# Changing a minibinder against pyridoxal phosphate homeostasis protein

The target is pyridoxal phosphate homeostasis protein from Erysipelotrichaceae.

Target sequence: MSNYSKIRQDLTNQKLIVVSKKRSIEQIQQYYLMGERCFGENRAEELIDKAKQLPQDIEWHFIGHLQRNKVKMILPYVSYIQSVESIELVKIIDKEAQKLDKVIPILIQFNFAQEDTKSGIDKEEAITFINQCLTYPNVKVQGIMCMGPHTENTEEILAVFKEAQTYFNMLQEKFGHDMIKECSMGMSDDYLIACQCGSTMVRIGSKLFE

Starting binder sequence: MKEKEIEEVEVEFEGKTLKFEYDKNYNGPSVAYLDKDKIKAFLYPDGKVKIYSVKDFEVELIKVID

Computed backbone of the complex, before any changes:
Amino acid sequence: MSNYSKIRQDLTNQKLIVVSKKRSIEQIQQYYLMGERCFGENRAEELIDKAKQLPQDIEWHFIGHLQRNKVKMILPYVSYIQSVESIELVKIIDKEAQKLDKVIPILIQFNFAQEDTKSGIDKEEAITFINQCLTYPNVKVQGIMCMGPHTENTEEILAVFKEAQTYFNMLQEKFGHDMIKECSMGMSDDYLIACQCGSTMVRIGSKLFE
Amino acid sequence: MKEKEIEEVEVEFEGKTLKFEYDKNYNGPSVAYLDKDKIKAFLYPDGKVKIYSVKDFEVELIKVID
């Protein structure tokens, strides 16, 4: 059984985001041909180059750090930005999306792992941050994203993802399940635990390509 | 953002017709299907067609039409 077939067997209710950074057009096409439509990229130019060479019905997710000066170039190609962590970025996305007459779905990135240099906003700022996002008509908050801790300790991984689940559920109660519907967490080494904790999207790269 | 300009392209393959919907304002490939998605094909802007057999978790290029 290939890694792909096992991962698909493991994912009963979660969306798979195929993390395609550093992968060739041909490698992505293999997964597209097998039925995958959601691909994640970390770099703007790489996303654009791939989007121009692949079918239009791919949903491109930007999952890496998005520099403010790269927003304009990716918005014609991106379907989703999962890595939003500042209101300054939201302002720029809103402005550029308005020019394209688009509404851009976003996820708010949180730092639940409490690693000192990790991206993401603090959980205590969640309600204020989302309320600010709601004032921007060309941005649509649909949930949260987080990364697991850099550890093999399953108890530590579980604790981080359980906290993320708690905050996701609270935000759903506060803002509505119709708005807050995505919890993006879980990667190659921790997606099974993330799924146990209510993940709705997993972001898997290495296990799918070697 | 440009509006879609959809054009239909038909390509014959083993006595069956692959039907592509091509957006003239998009420079990427379009996709067509046969045999309940067991046959999938790309049509590229330069007119090249690549046809694949898809079986479970295996993909095989079976024809290129230039």
């Amino acid at each position: 059984m290939s890694n792909y077939s096992k991962i698909r067997q493991d994912l009963t209710n979660q969306k798979l985001i195929v993390v395609s950074k550093k992968r060739s057009i041909e490698q992505i096409q293999q997964y597209y041909l097998m039925g995958e439509r959601c691909f994640g990229e970390n770099r703007a130019e790489e996303l654009i180059d791939k989007a121009k060479q692949l079918p239009q019905d791919i949903e491109w997710h930007f999952i890496g750090h998005l520099q403010r000066n790269k927003v304009k170039m990716i918005l014609p190609y991106v379907s989703y930005i999962q890595s939003v962590e500042s209101i300054e970025l939201v302002k720029i996305i809103d402005k550029e999306a308005q020019k394209l007459d688009k509404v851009i779905p976003i996820l708010i990135q949180f730092n639940f792992a409490q690693e000192d240099t990790k991206s993401g906003i603090d959980k205590e700022e969640a309600i204020t941050f989302i309320n600010q996002c709601l004032t921007y008509p060309n941005v649509k908050v649909q949930g949260i994203m987080c990364m697991g801790p850099h550890t093999e300790n399953t108890e530590e991984i579980l604790a981080v993802f359980k906290e993320a689940q708690t905050y996701f559920n609270m935000l759903q109660e506060k803002f509505g399940h119709d708005m807050i519907k995505e919890c993006s967490m879980g990667m190659s080494d921790d997606y099974l635990i993330a799924c146990q904790c209510g993940s709705t999207m997993v972001r898997i790269g290495s296990k799918l390509f070697e | 953002m440009k509006e879609k300009e959809i054009e239909e392209v038909e390509v014959e393959f083993e006595g069956k017709t692959l039907k592509f919907e091509y957006d003239k304002n998009y420079n990427g490939p379009s996709v067509a299907y046969l045999d309940k998605d067991k046959i999938k094909a790309f049509l590229y802007p330069d007119g090249k067609v690549k046809i694949y057999s898809v079986k479970d978790f295996e993909v095989e290029l079976i024809k290129v039409i230039d």

Every structure and every shift in binding here is computed, not measured.

## Round 1: Tyr33→Leu

The binder's Tyr33, on strand 3, hydrogen-bonds to target Arg37. Gain, loss or no change from Tyr33→Leu?

A predicted loss. Leucine has no hydroxyl to make that bond and finds no lasting contact in its place, which may explain the drop. Tyr33 stays.

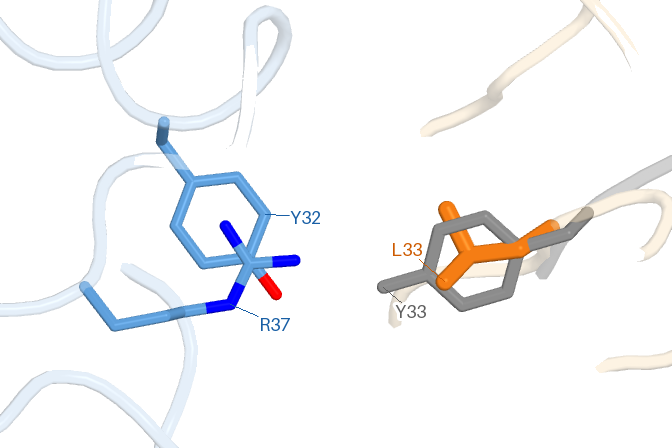
Tyr33→Leu near target Tyr32 and Arg37, with the old side chain gray, the new one orange and target residues blue. Throughout, dashed lines are the polar contacts of just the one model drawn; the discussion ignores those that don't recur across predictions.

## Round 2: Val31→Phe, Phe42→Leu and Phe57→Asp

On binder strands 3 and 4, Val31 and Phe42 both touch target Tyr32 and Pro55, and Phe42 also meets target Gln29 and Leu33. Binder loop residue Phe57 rests against target Tyr4 and Ser5. Do Val31→Phe, Phe42→Leu and Phe57→Asp raise, lower or preserve binding?

They raise predicted binding, and all three enter the working design. Phe31 lies against target Tyr32, and Leu42 against target Gln29 and Leu33. Asp57 still touches target Tyr4 and hydrogen-bonds to target Ser2 and Ser5, plausibly because a carboxylate suits serines. Elsewhere, binder Tyr52 gains a hydrogen bond to target Gln29, while binder Tyr33 loses its bond to target Arg37. No single change can take the credit.

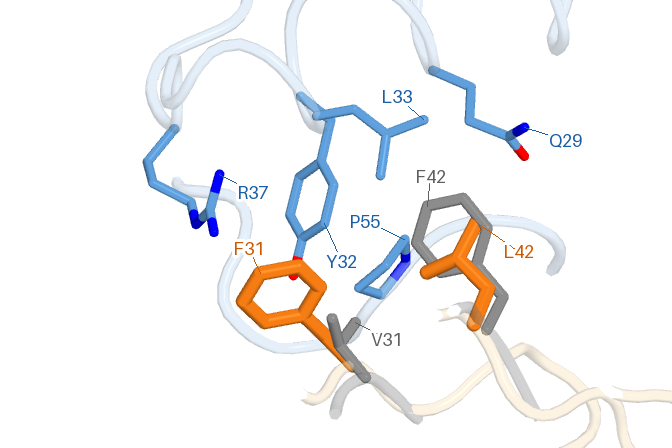
Phe42→Leu and Val31→Phe with target Gln29, Tyr32, Leu33, Arg37 and Pro55.

## Round 3: Tyr26→Arg, Leu42→Gln and Val54→Glu

Binder loop residue Tyr26 hydrogen-bonds to the backbone of target Ala51 and Leu54. Binder Leu42 touches target Gln29 and Leu33, and Val54, on strand 5, touches target Leu33 and Met34. What would Tyr26→Arg, Leu42→Gln and Val54→Glu do to target engagement?

Engagement is predicted to be far weaker, so the changes are dropped. The binder cannot be placed reliably, leaving its contacts unknown. Polar groups may be poor partners for the greasy patch around target Leu33.

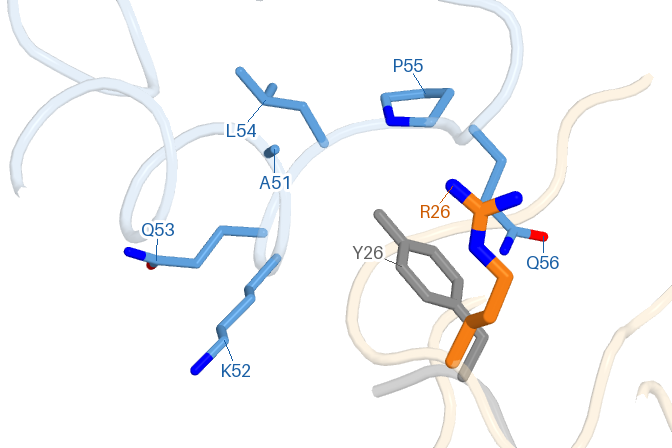
Tyr26→Arg laid onto the working design's pose, beside target Ala51 through Gln56.

## Round 4: Asn27→Pro

Binder loop residue Asn27 only grazes target Lys52. Does Asn27→Pro make the binder stick better?

Yes, predicted binding improves, and Pro27 joins the working design. It nestles against target Lys52, and binder Gly28 gains a backbone-to-backbone hydrogen bond with that residue, although binder Leu42 loses touch with target Leu33. Proline's ring restricts the backbone and probably holds the loop in a suitable shape.

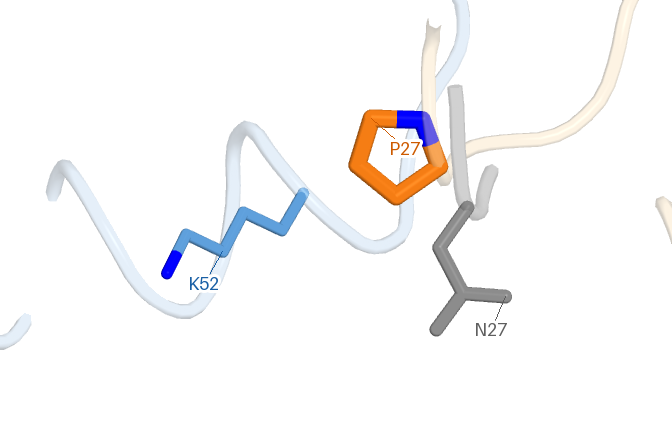
Asn27→Pro beside target Lys52.

## Round 5: Asp37→Gly, Lys40→Val and Ile51→Val

Binder Lys40, on strand 4, lies against target Leu33 and hydrogen-bonds to its backbone. Binder Asp37, in a loop, and Ile51, on strand 5, have no lasting target contact. Would Asp37→Gly, Lys40→Val and Ile51→Val be worth keeping?

No, predicted binding declines sharply. Val40 touches target Leu33 without the hydrogen bond, and the other two remain uninvolved. Binder Tyr26 loses its bond to target Leu54, while the nearby binder backbone gains bonds to target Gln56. Losing lysine's bond is a plausible cause, though this round cannot isolate it.

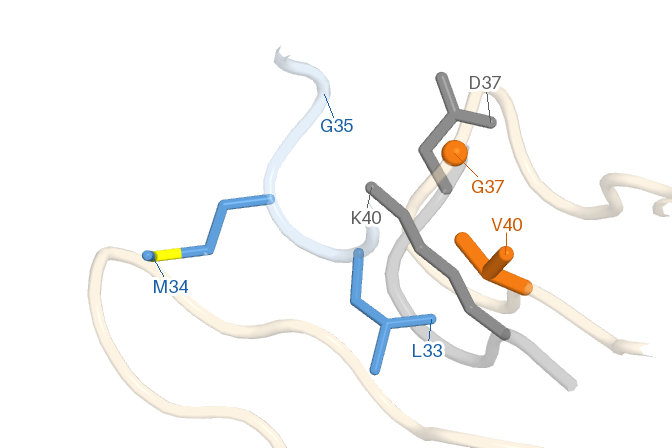
Lys40→Val and Asp37→Gly with target Leu33, Met34 and Gly35.

## Round 6: Lys40→Val

The working design retains Lys40 and its bond to target Leu33. Is Lys40→Val alone a gain, a loss or neither?

A large predicted loss, so lysine stays. Valine again touches target Leu33, and binder Phe31 trades target Tyr32 for target Asp57. New hydrogen bonds elsewhere, to target Arg37 and Gln56, do not compensate. The site seems to need lysine's long reach and its amino group, which can donate to a backbone carbonyl.

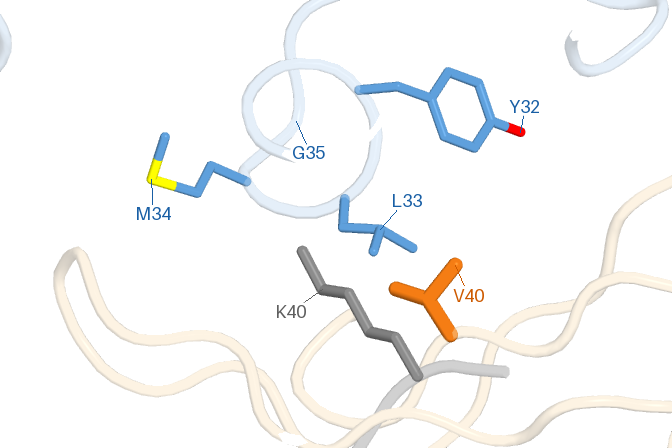
Lys40→Val beside target Tyr32 through Gly35.

## Round 7: Ser53→Arg

Binder Ser53, on strand 5, has no regular partner on the target. Consider Ser53→Arg: does it raise, lower or preserve binding?

It roughly preserves predicted binding and is not adopted. Arginine finds no partner either, which probably explains why its size and charge matter little.

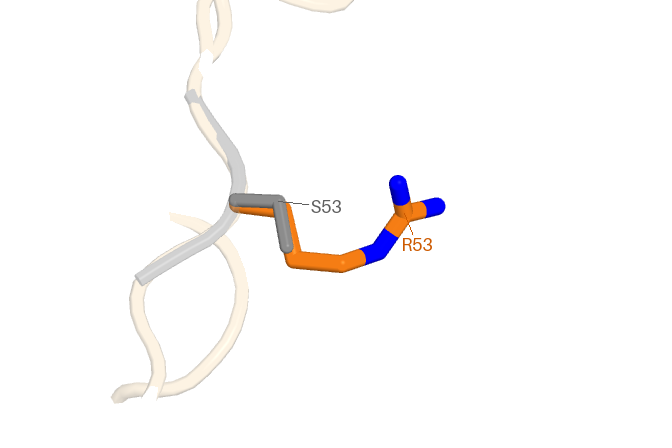
Ser53→Arg, with no target residue close enough to draw.

## Round 8: Lys40→Val, Lys48→Glu and Ser53→Arg

Binder Lys40 bonds to target Leu33, while Lys48 and Ser53, on binder strand 5, make no lasting contact. What follows for engagement from Lys40→Val, Lys48→Glu and Ser53→Arg?

Much weaker engagement is predicted, and none is kept. Glu48 and Arg53 stay unengaged, Val40 lacks the backbone bond, and binder Phe31 again leaves target Tyr32. Given round 6, the valine is probably enough to explain this.

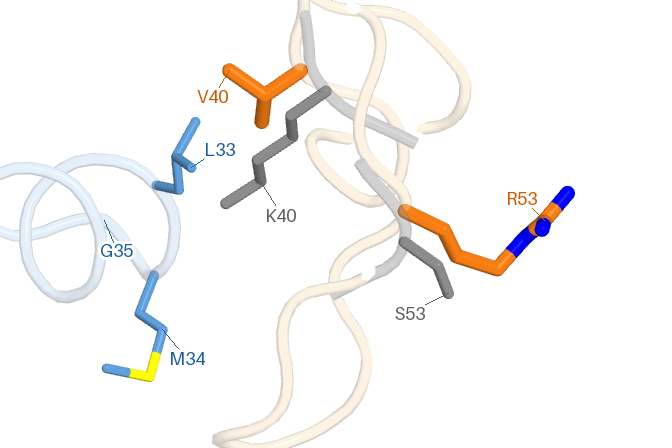
Lys40→Val and Ser53→Arg with target Leu33, Met34 and Gly35.

## Round 9: Phe31→Trp

Binder Phe31 sits against target Tyr32. Does Phe31→Trp give a better grip?

No, it makes predicted binding far worse, and Phe31 stays. Tryptophan keeps the contact and adds hydrogen bonds to target Tyr32 and target Asp57, so the contacts do not explain the loss. The larger ring may simply fit poorly.

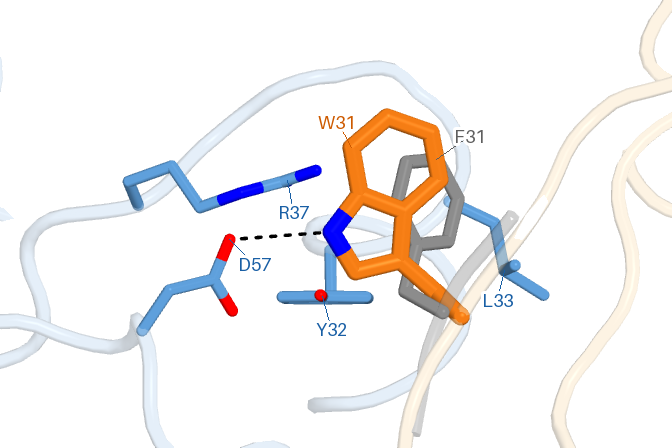
Phe31→Trp among target Tyr32, Leu33, Arg37 and Asp57.

## Round 10: Pro27→Asn, Asp57→Gly and Asp66→Asn

Binder Pro27 rests on target Lys52, and binder Asp57 bonds to target Ser2 and touches target Tyr4. The binder's terminal Asp66 has no stable contact. Would Pro27→Asn, Asp57→Gly and Asp66→Asn be worth adopting?

No, predicted binding declines. Asn27 merely brushes target Lys52, as Gly57 does target Met34. Undoing round 4 probably contributes, and removing the carboxylate at binder position 57 may too.

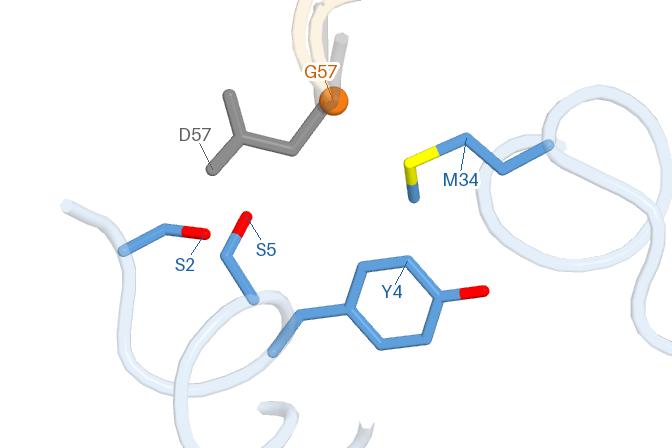
Asp57→Gly with target Ser2, Tyr4, Ser5 and Met34.

## Round 11: Leu42→Thr

Binder Leu42 leans on target Gln29. Gain, loss or no change from Leu42→Thr?

A large predicted loss, so leucine remains. Threonine hardly reaches target Gln29 and Leu33. Shorter and more polar, it probably leaves the space against this helix underfilled.

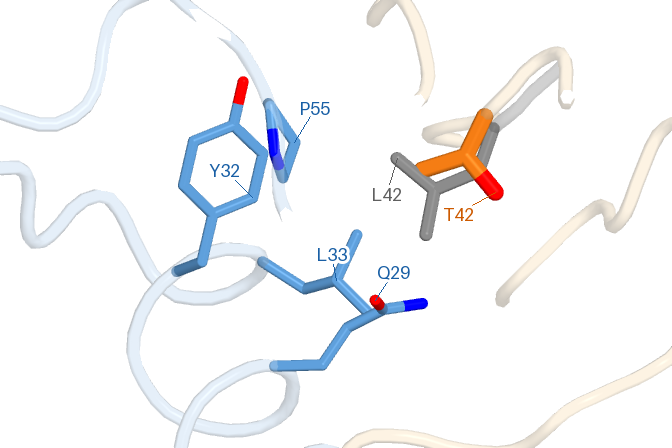
Leu42→Thr with target Gln29, Tyr32, Leu33 and Pro55.

## Round 12: Gly28→Asp, Pro29→Arg and Phe31→Trp

Binder Gly28 shares a backbone hydrogen bond with target Lys52, Pro29 covers target Gln53 through Pro55, and Phe31 meets target Tyr32. Do Gly28→Asp, Pro29→Arg and Phe31→Trp raise, lower or preserve binding?

They lower predicted binding greatly and are discarded. The binder shifts, Asp28 lacks the bond to target Lys52, and binder Tyr26 loses both bonds to the target backbone. Arg29 meets target Lys52 and Gln56, while Trp31 moves onto target Gln53 through Pro55. Glycine and proline may shape this loop, but tryptophan alone already carries a large predicted penalty.

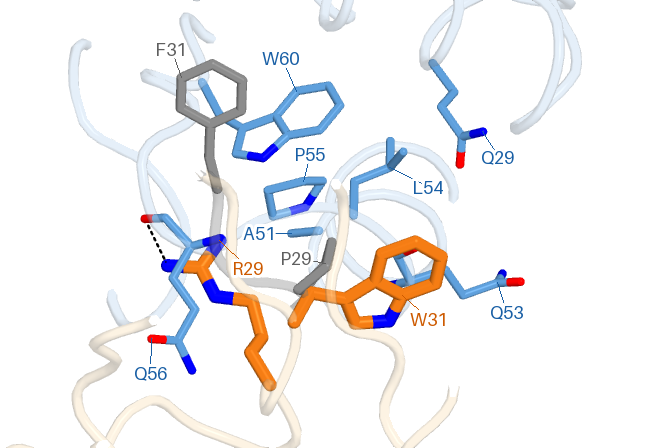
Pro29→Arg and Phe31→Trp near target Gln53 through Gln56, with the old binder laid onto the new pose.

## Round 13: Tyr26→Glu, Phe31→Val and Asp57→Phe

In the binder, Tyr26 bonds to target Ala51 and Leu54, Phe31 touches target Tyr32, and Asp57 bonds to target Ser2. How would Tyr26→Glu, Phe31→Val and Asp57→Phe affect engagement?

Weaker engagement is predicted, and the working design stands. Glu26 and the nearby backbone bond to target Gln56 instead. Val31 still touches target Tyr32, and Phe57 rests on target Tyr4 and Ser5. The lost hydrogen bonds may outweigh the new ones, though the three effects cannot be separated.

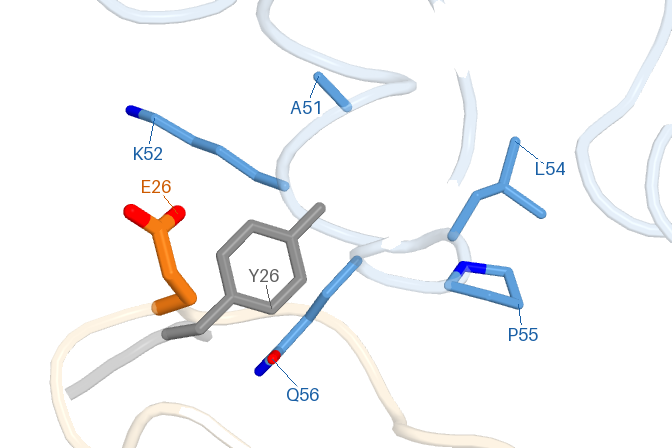
Tyr26→Glu with target Ala51, Lys52, Leu54, Pro55 and Gln56.

## Round 14: Lys40→Leu

Binder Lys40 offers target Leu33 both nonpolar contact and a hydrogen bond. Does Lys40→Leu make the binder hold on better?

No, predicted binding is far worse, and lysine stays. No trustworthy bound arrangement emerges. Leucine, like valine, has no side-chain donor, suggesting again that nonpolar contact is insufficient here.

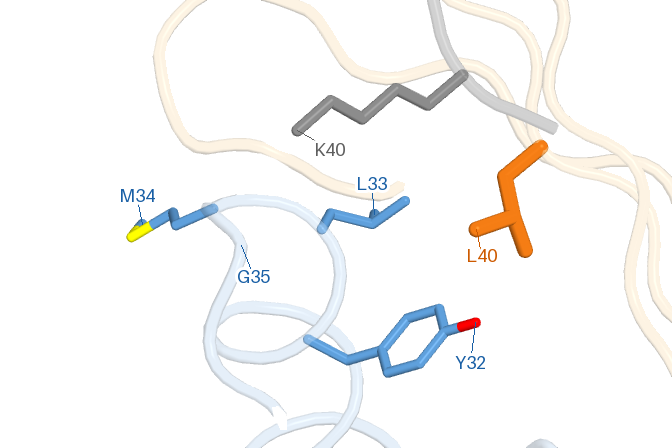
Lys40→Leu beside target Tyr32 through Gly35.

## Round 15: Glu8→Leu

Binder Glu8, on strand 1, lies away from the target. Would Glu8→Leu be worth keeping?

Not especially, since predicted binding barely changes, and it is left out. Binder Asp23 gains a hydrogen bond to target Gln56, but leucine itself makes no lasting contact and is probably too distant to matter.

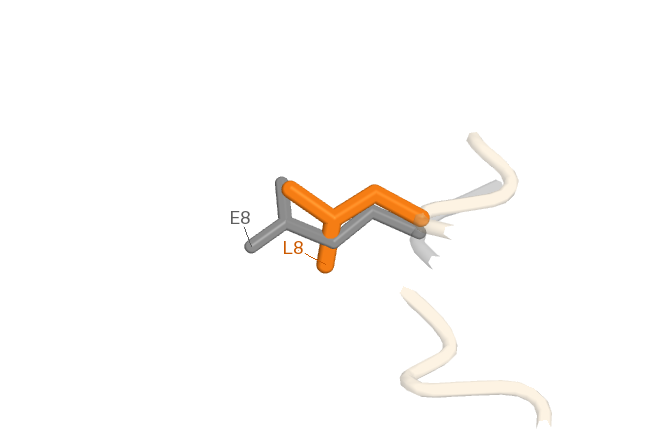
Glu8→Leu, with no target residue near enough to show.

## Round 16: Leu42→Gln, Asp56→Ile and Asp57→Asn

Binder Leu42 touches target Gln29. In a binder loop, Asp56 skims target Met34, and Asp57 engages target Ser2 and Tyr4. Gain, loss or no change from Leu42→Gln, Asp56→Ile and Asp57→Asn?

A large predicted loss, so none is carried forward. The placement is too uncertain to assign contacts. Gln42 also appears in round 3, making it a suspect, but it is never tested alone.

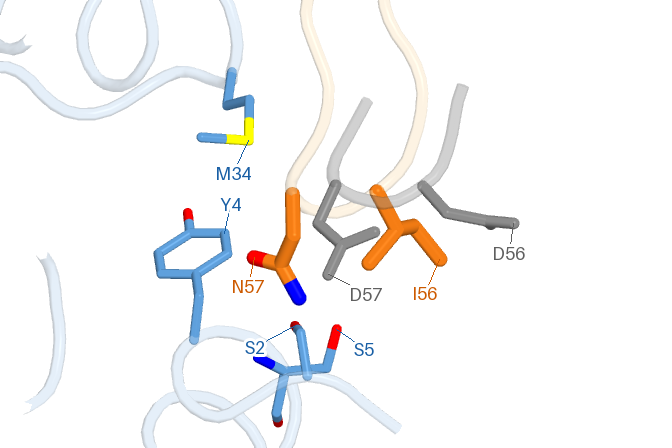
Asp57→Asn and Asp56→Ile laid onto the working design's pose, near target Ser2, Tyr4, Ser5 and Met34.

## What does this target want from a binder?

The best design is that of round 4, carrying Asn27→Pro, Val31→Phe, Phe42→Leu and Phe57→Asp. It is predicted to bind far better than the start, with a confidently modelled interface.

Its sequence: MKEKEIEEVEVEFEGKTLKFEYDKNYPGPSFAYLDKDKIKALLYPDGKVKIYSVKDDEVELIKVID

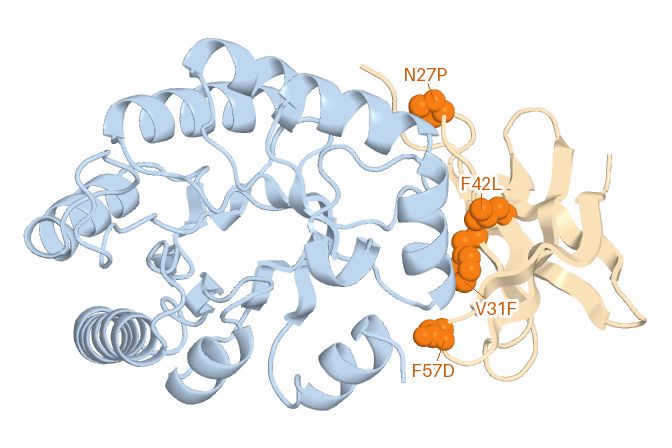
The whole final complex, with the target pale blue, the binder pale orange and side chains that differ from the start as orange spheres.

The predictions favor binder strands that cover the target helix around Gln29, Tyr32 and Leu33. Binder position 40 suits a long hydrogen-bond donor, lysine, and position 42 a sizeable nonpolar side chain such as leucine. Phenylalanine fits at 31. Binder Tyr44 and Tyr52 hydrogen-bond to target Gln29, and binder Val54 and Val59 cover target Leu33, though none of these four is tested alone.

They also favor a binder loop of Tyr26, Pro27, Gly28 and Pro29 along target Ala51 through Gln56, combining close packing with bonds to the target backbone. Binder Asp57 offers a polar partner for target Ser2, with support only from combined changes.

They argue against valine or leucine at binder position 40, threonine and possibly glutamine at 42, tryptophan at 31 and, at least in the starting design, leucine at 33. Changes at the non-contacting positions 8 and 53 make little predicted difference, and extra hydrogen bonds do not by themselves signal a better design.